# An antibody Fv against the archaeal DNA/RNA-binding protein Alba

Target sequence, Alba: MSEPAAIYIGKKSVMNYVLAALLQFDSGAKEVVLKARGRAISKAVDVAEIIKRRLLEDKVEVKDVKIGTELVGEGENARNVSIIEIVLSKKE

Starting Fv: VH: EVQLVQSGAEVKKPGESLKISCKGSGYSSTLKYIGWVRQMPGKGLEWMGDIDTEDDMAYYSEKFKVQVTISADKSISTAYLQWSSLKASDTAMYYCARTPGEDIDAADYWGQGTLVTVSS VL: DIVMTQTPLSLSVTPGQPASISCRSSQSLFFLFLNGFLHWYLQKPGQSPQLLIYEVSNRFEGVPDRFSGSGSGTDFTLKISRVEAEDVGVYYCMQSLVDPDTFGQGTKVEIK

The predicted pose of the binder on its target:
Amino acid sequence: MSEPAAIYIGKKSVMNYVLAALLQFDSGAKEVVLKARGRAISKAVDVAEIIKRRLLEDKVEVKDVKIGTELVGEGENARNVSIIEIVLSKKE
Amino acid sequence: EVQLVQSGAEVKKPGESLKISCKGSGYSSTLKYIGWVRQMPGKGLEWMGDIDTEDDMAYYSEKFKVQVTISADKSISTAYLQWSSLKASDTAMYYCARTPGEDIDAADYWGQGTLVTVSS
Amino acid sequence: DIVMTQTPLSLSVTPGQPASISCRSSQSLFFLFLNGFLHWYLQKPGQSPQLLIYEVSNRFEGVPDRFSGSGSGTDFTLKISRVEAEDVGVYYCMQSLVDPDTFGQGTKVEIK
């Protein structure tokens, strides 16, 4: 059973995550899942678009985009935040 | 200049809970990302995870994901590292460190460390 | 995880002499002409770590110019052109390309 490689978008630059995703594809992954929450969602979209349009166009596609809500924090400080999962898949 | 001040040393027994803190101060008001680094006695440095202090999103190294909880309280510029049940193997020095993000992915300012001793 | 391997693990240096520390990553940190995912820290005795060099070769503010970094791909080097007493401590390299960030084992630098 093989799970897709997951990359959690956080503090690093857009290009850092682009390179991390490319490393996963170069190591044999067929899919890479970009996961982001809150204000990191914009960065995740930037990462996907750079890979798709500039680096691996014709070789990788956005297979799926899932959006949702996650409860973060505890007790009285708990709050809902938006989440995204972007699935990048090798064509063929 | 950013300063990170950590809570004092702790002596605990296995099974007890613990929450240690890292408070930012200084003219720079943005903490951005606060990470936690473990240094076991006589050993090197291990990145445990970090938190985006603007929206309280914590990100964990897989090794530590279920062992600790990282949180923050933006209103007092403070990040926390918490255990629900300490083990003797948790005995270590714990540092907090700030990472600006985006342009620099290296921690540029570090707290003084919190020594946690867990012994029966 | 990316494994960072430092050599030597210990170094005893006469004051005023040069020192050189190597750091090797288990995966290339240079990809698509991007290089900058390797950093160096110093932990002086009894102190917390402090940033010395970021993105391979950039000295952090306040770091003397006797410290220099170089390298690419899997091989990186920190050089101290003239070791001073205040330079003693443990030096760590760290990669920031692939989560989680990982440190080398450390290189202890002592004055002979």

The site on Alba centred on a loop carrying Lys11 and Lys12. The heavy chain (HC) met this loop and a basic patch formed by Arg37, Arg39, Lys43 and Arg79. The light chain (LC) shared the loop and covered a helix bearing Asn16, Leu19 and Leu22.

Binder residues are labelled HC or LC, and residues without a chain label belong to Alba. Numbering runs sequentially along each chain rather than by an antibody scheme. All structures and outcomes were computed predictions, and none was confirmed by experiment.

## The basic patch and the margins of the lysine loop

In round 1, the HC Glu102Gly variant was predicted to bind about as strongly as the starting design. The CDR-H3 glutamate had formed a salt bridge with Lys43, whereas glycine only grazed Lys11 and Ser13. That bridge appeared dispensable, and the starting design remained the current lead.

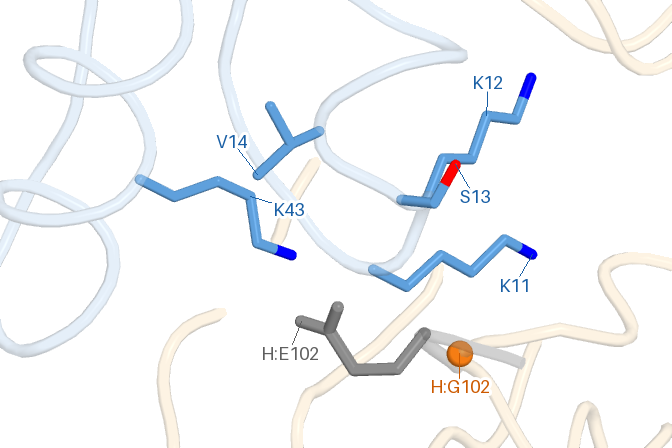
HC Glu102Gly, with the old side chain in gray, the new residue in orange, and target Lys11, Lys12, Ser13 and Lys43 in blue. Each close-up shows one of several predicted models, with close polar atoms joined by dashes; the text goes by what most predictions agree on, which may be fewer bonds.

Round 2 tested HC Tyr59Asn in CDR-H2, which performed on a par with the current lead in the prediction. The tyrosine had rested against Gly10, while asparagine made only a glancing contact with Tyr8. Losing the ring cost nothing evident here, but the substitution was not kept.

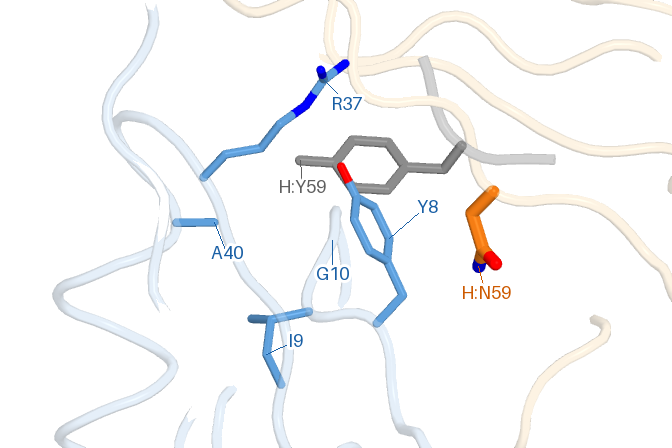
HC Tyr59Asn with target Tyr8, Ile9, Gly10 and Arg37.

After LC Leu97Met in round 3, the predicted affinity was about the same, and the lead stood. Methionine preserved this CDR-L3 position's packing on Leu19 and added a backbone hydrogen bond to Asn16, while LC Phe37 lost its contact with Leu19. The gain and the loss may have cancelled.

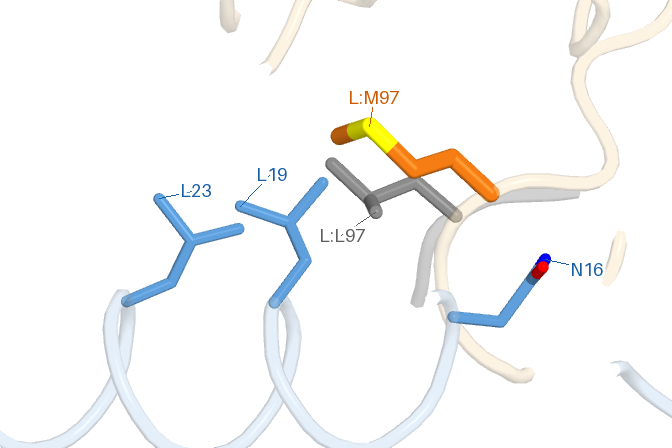
LC Leu97Met with target Asn16, Leu19 and Leu23.

In round 4, the LC Asp99Tyr variant was predicted to bind less strongly than the current lead and was dropped. The CDR-L3 aspartate had formed a salt bridge with Lys12. The variant could not be placed reliably on Alba, so its contacts were unknown, although losing the charge pair was a plausible cause.

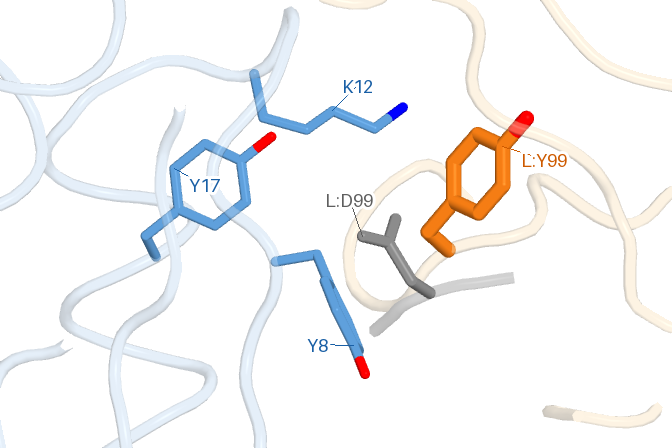
LC Asp99Tyr with target Tyr8, Lys12 and Tyr17.

The HC Asp52Asn form of round 5 was modelled as performing level with the current lead, which stayed in place. The neutral amide gave up a CDR-H2 salt bridge to Arg39 and found no stable partner, and HC Asp55 also lost its bridge to that arginine. Charge pairing with Arg39 seemed to contribute little, as is common where water competes for the charges.

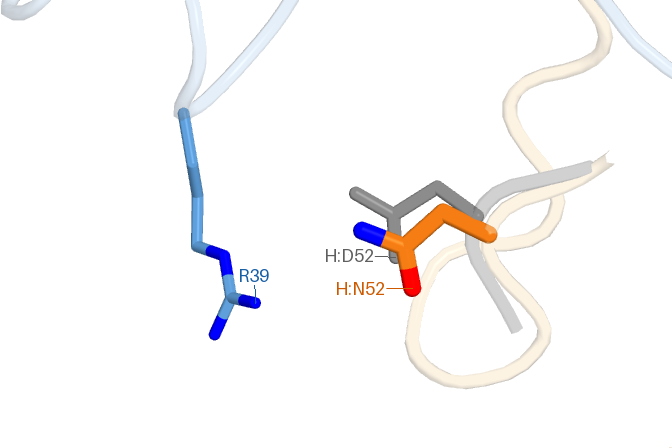
HC Asp52Asn with target Arg39.

## The light chain at Leu19 and Lys12

After LC Leu34Val in round 6, the predicted affinity was higher, and this variant became the current lead. The CDR-L1 leucine had touched Met15 and Leu19, while valine touched only Leu19. A shorter hydrophobic side chain may have fitted the helix more comfortably, but the contacts alone did not explain the gain.

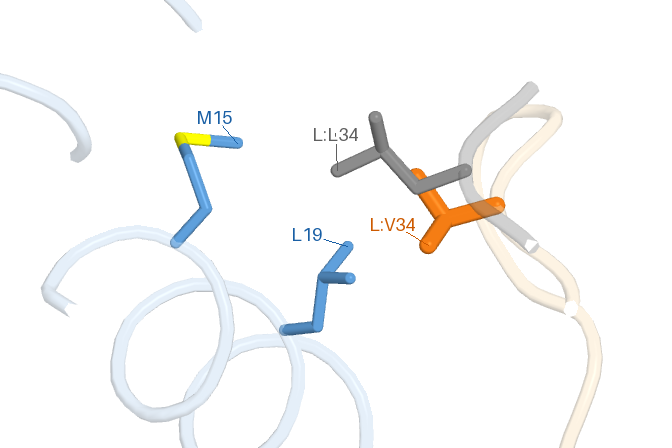
LC Leu34Val with target Met15 and Leu19.

In round 7, the LC Leu97Tyr variant was predicted to bind far less strongly than the current lead and was discarded. Leucine had packed against Leu19, and no dependable binding arrangement emerged with tyrosine. Since methionine had been tolerated, the position probably accepted a flexible nonpolar chain more readily than a bulky ring with a polar tip.

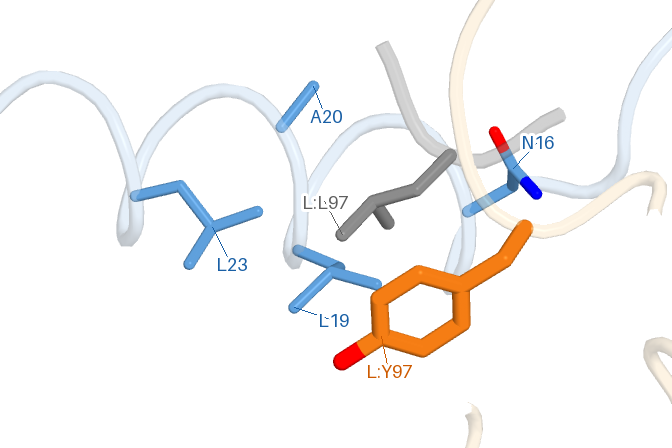
LC Leu97Tyr with target Asn16, Leu19, Ala20 and Leu23.

Round 8 introduced LC Asp101Thr in CDR-L3, and this form performed far worse than the current lead in the prediction. The aspartate had formed a salt bridge with Lys12, which neutral threonine could not supply. The variant's placement was uncertain, but together with round 4 the result suggested that Lys12 needed its acidic LC partners. The aspartate was retained.

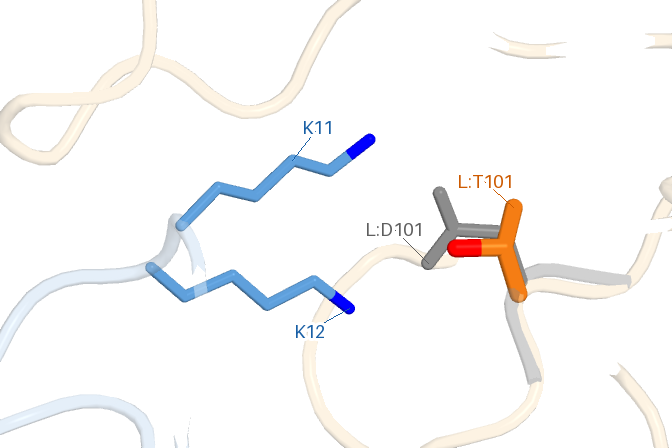
LC Asp101Thr laid onto the earlier design's pose, with target Lys11 and Lys12.

## The heavy chain around the lysine loop and Arg39

After HC Thr99Leu in round 9, the computed affinity was essentially unchanged, as was the lead. Both side chains packed against Lys11 from CDR-H3. Elsewhere, HC Trp47 reached Lys11, HC Asp55 hydrogen-bonded to the Arg39 backbone, and LC Phe31 met Leu23. These added contacts brought no evident advantage.

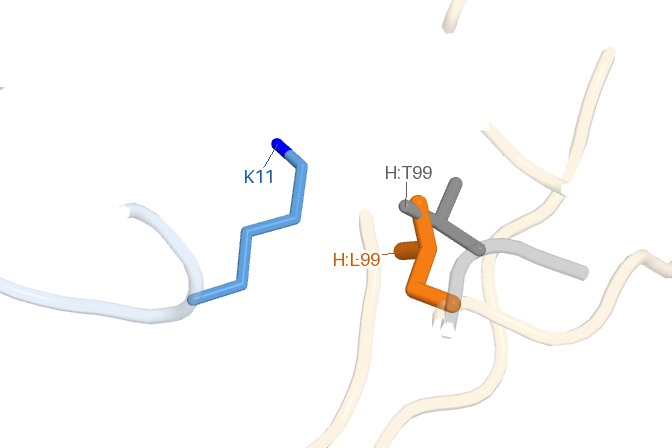
HC Thr99Leu with target Lys11.

In round 10, the HC Asp105Asn variant was predicted to bind more strongly than the current lead. In that lead, the CDR-H3 aspartate had hydrogen-bonded to Asn16, whereas asparagine lay against Lys12. With LC acids already serving that lysine, a neutral residue of similar size may have avoided crowding negative charges together. The substitution joined LC Leu34Val in the new lead.

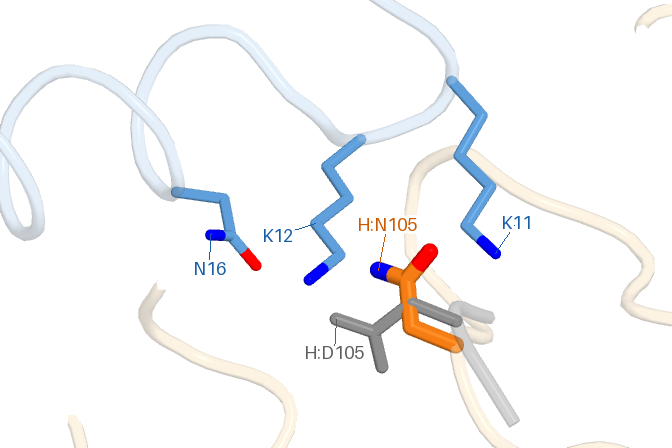
HC Asp105Asn with target Lys11, Lys12 and Asn16.

Round 11 applied HC Glu102Gly to this lead, and the modelled performance was again about equal. The Lys43 salt bridge disappeared, but glycine kept a backbone-to-backbone hydrogen bond with Lys11 and added another with Ser13, while HC Asn105 bonded to Asn16. The acidic side chain once more looked optional, though the substitution was not carried forward.

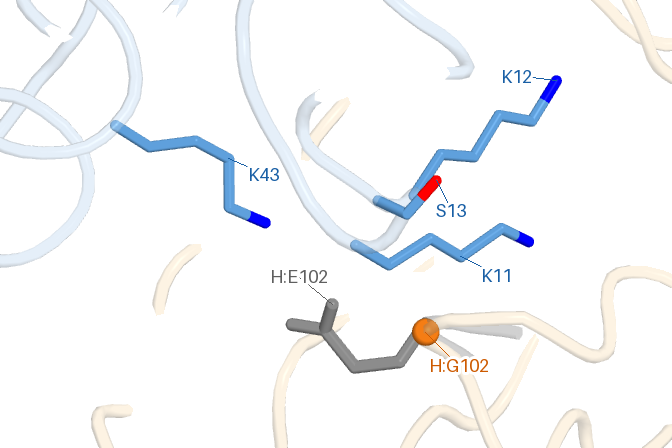
HC Glu102Gly with target Lys11, Lys12, Ser13 and Lys43.

After HC Tyr59Ser in round 12, the predicted affinity was lower, so tyrosine stayed. Its ring had covered Gly10, where the lack of a side chain leaves the backbone accessible, and serine made no lasting contact. Asparagine had also given up that packing without penalty in the starting design, so ring loss alone did not account for the result.

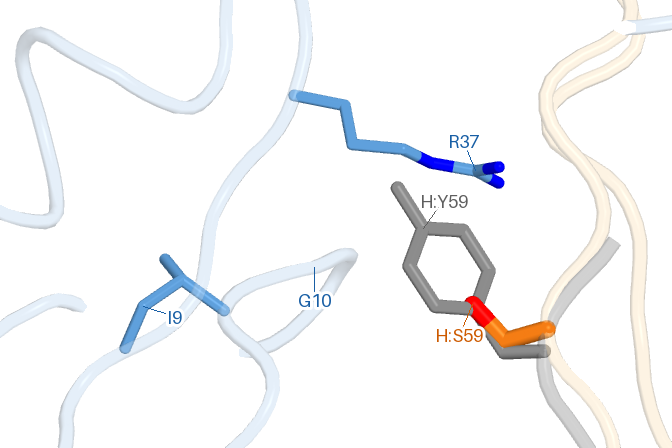
HC Tyr59Ser with target Ile9, Gly10 and Arg37.

In round 13, the HC Glu54Asp variant was expected to bind about as strongly as the current lead and was not adopted. Either acid merely brushed Arg39 from CDR-H2, consistent with a peripheral position where side-chain length mattered little.

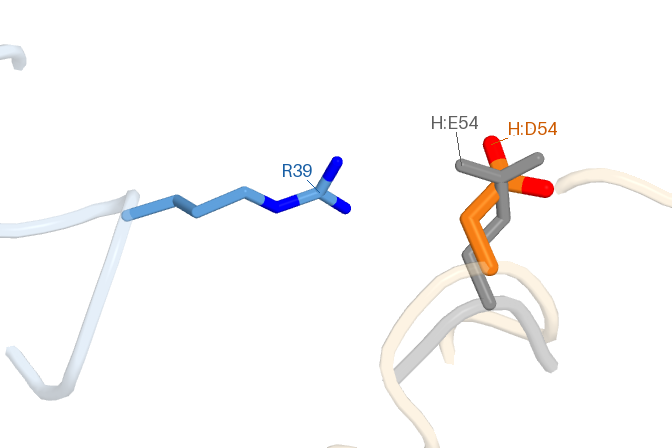
HC Glu54Asp with target Arg39.

The HC Asn105Glu form of round 14 was predicted to perform far worse than the current lead and was rejected. Glutamate still lay against Lys12 and added hydrogen bonds to Asn16 and the Ser13 backbone. Gains elsewhere included a bridge from LC Asp101 to Lys11. However, HC Glu102 lost its backbone bond with Lys11, HC Asp55 its bridge to Arg39, and LC Gln27 its packing on Leu23. Restoring negative charge on a longer side chain may have cost more than the new bonds returned.

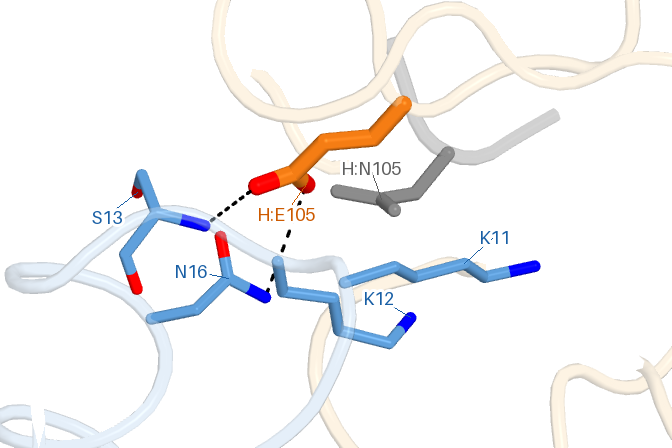
HC Asn105Glu with target Lys11, Lys12, Ser13 and Asn16.

After HC Asn105Trp in round 15, the predicted affinity was far lower, and asparagine was retained. Tryptophan packed on Lys11 as well as Lys12, but HC Glu102 lost its backbone bond with Lys11 and its bridge to Lys43. The large ring probably disturbed the seating of CDR-H3. Of the residues tried here, the compact, neutral one fared best.

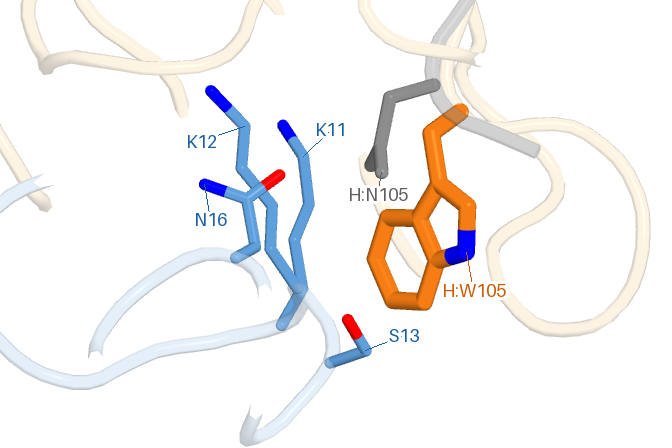
HC Asn105Trp with target Lys11, Lys12, Ser13 and Asn16.

## The helix face and Lys11

In round 16, the LC Val98Trp variant was predicted to bind less strongly than the current lead and was set aside. The CDR-L3 valine had touched Ala20, and tryptophan extended that contact to Leu23 and Gln24. Other contacts appeared, including LC Leu97 against Asn16, but LC Gln27 left Leu23, LC Leu32 left Leu19, and HC Glu102 lost its backbone bond with Lys11. The added bulk seemed to come at the expense of the existing fit.

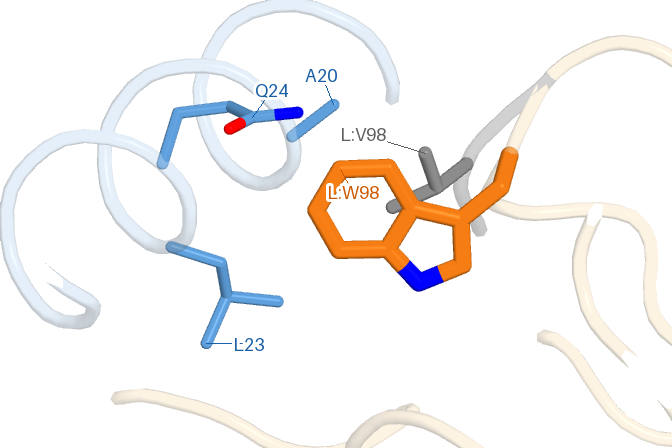
LC Val98Trp with target Ala20, Leu23 and Gln24.

Round 17 tested HC Asp50Lys in CDR-H2, and its computed performance was far worse than that of the current lead. The aspartate had both packed against Lys11 and formed a salt bridge with it. No trustworthy complex was obtained for the variant, but replacing attraction with repulsion between lysines was a likely explanation. The lead was unchanged.

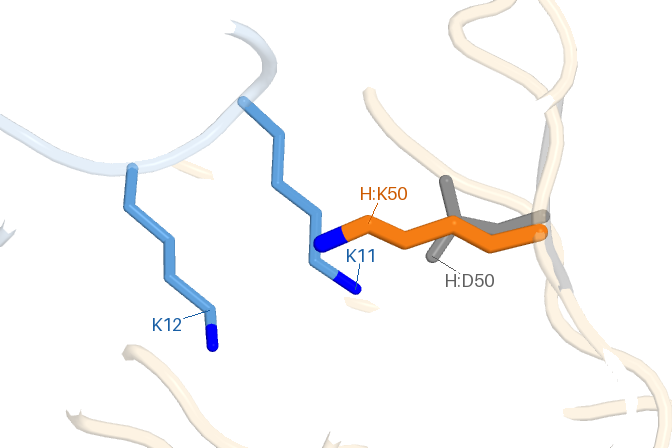
HC Asp50Lys laid onto the earlier design's pose, with target Lys11 and Lys12.

After LC Phe31Val in round 18, the predicted affinity was higher, and the variant became the current lead. Both residues packed against Leu19 from CDR-L1, so the contacts offered no clear reason. As at LC position 34, a compact branched side chain may have sat more easily against the helix.

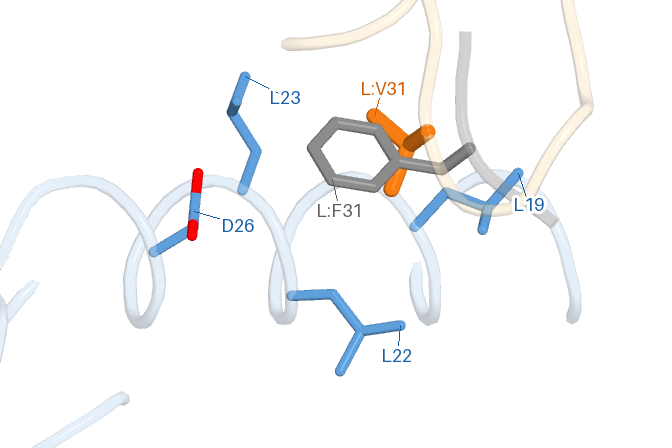
LC Phe31Val with target Leu19, Leu22, Leu23 and Asp26.

## The interface as a whole

The best design combined LC Leu34Val, HC Asp105Asn and LC Phe31Val. It was predicted to bind far better than the starting Fv, with moderate confidence in the modelled interface.

Final Fv: VH: EVQLVQSGAEVKKPGESLKISCKGSGYSSTLKYIGWVRQMPGKGLEWMGDIDTEDDMAYYSEKFKVQVTISADKSISTAYLQWSSLKASDTAMYYCARTPGEDINAADYWGQGTLVTVSS VL: DIVMTQTPLSLSVTPGQPASISCRSSQSLFVLFVNGFLHWYLQKPGQSPQLLIYEVSNRFEGVPDRFSGSGSGTDFTLKISRVEAEDVGVYYCMQSLVDPDTFGQGTKVEIK

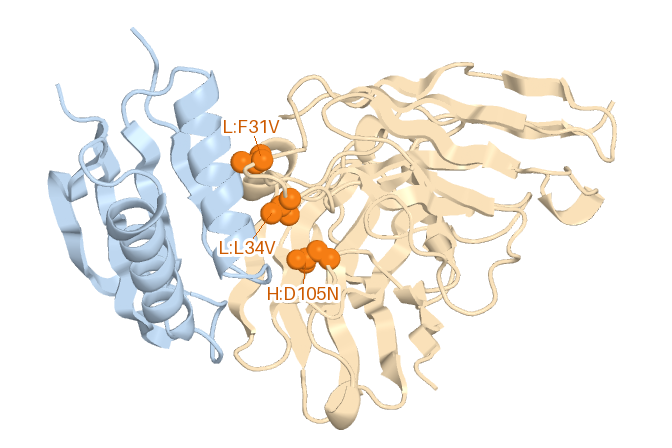
The final complex, with Alba in pale blue, the Fv in pale orange, and side chains that differ from the start as orange spheres.

The predictions favored acidic partners for Alba's lysine loop: HC Asp50 for Lys11, and LC Asp99 and LC Asp101 for Lys12. Beside them, they preferred a compact neutral amide at HC position 105. Salt bridges to Arg39 and Lys43 appeared less important, and HC position 59, near Gly10, accepted tyrosine or asparagine but fared worse with serine.

Around Leu19, they favored modest aliphatic side chains, with valine at LC positions 31 and 34 and leucine or methionine at LC position 97. They argued against removing or reversing the charges paired with the loop lysines, placing an acid at HC position 105, or putting large aromatic rings there or at LC positions 97 and 98, even when the change added contacts.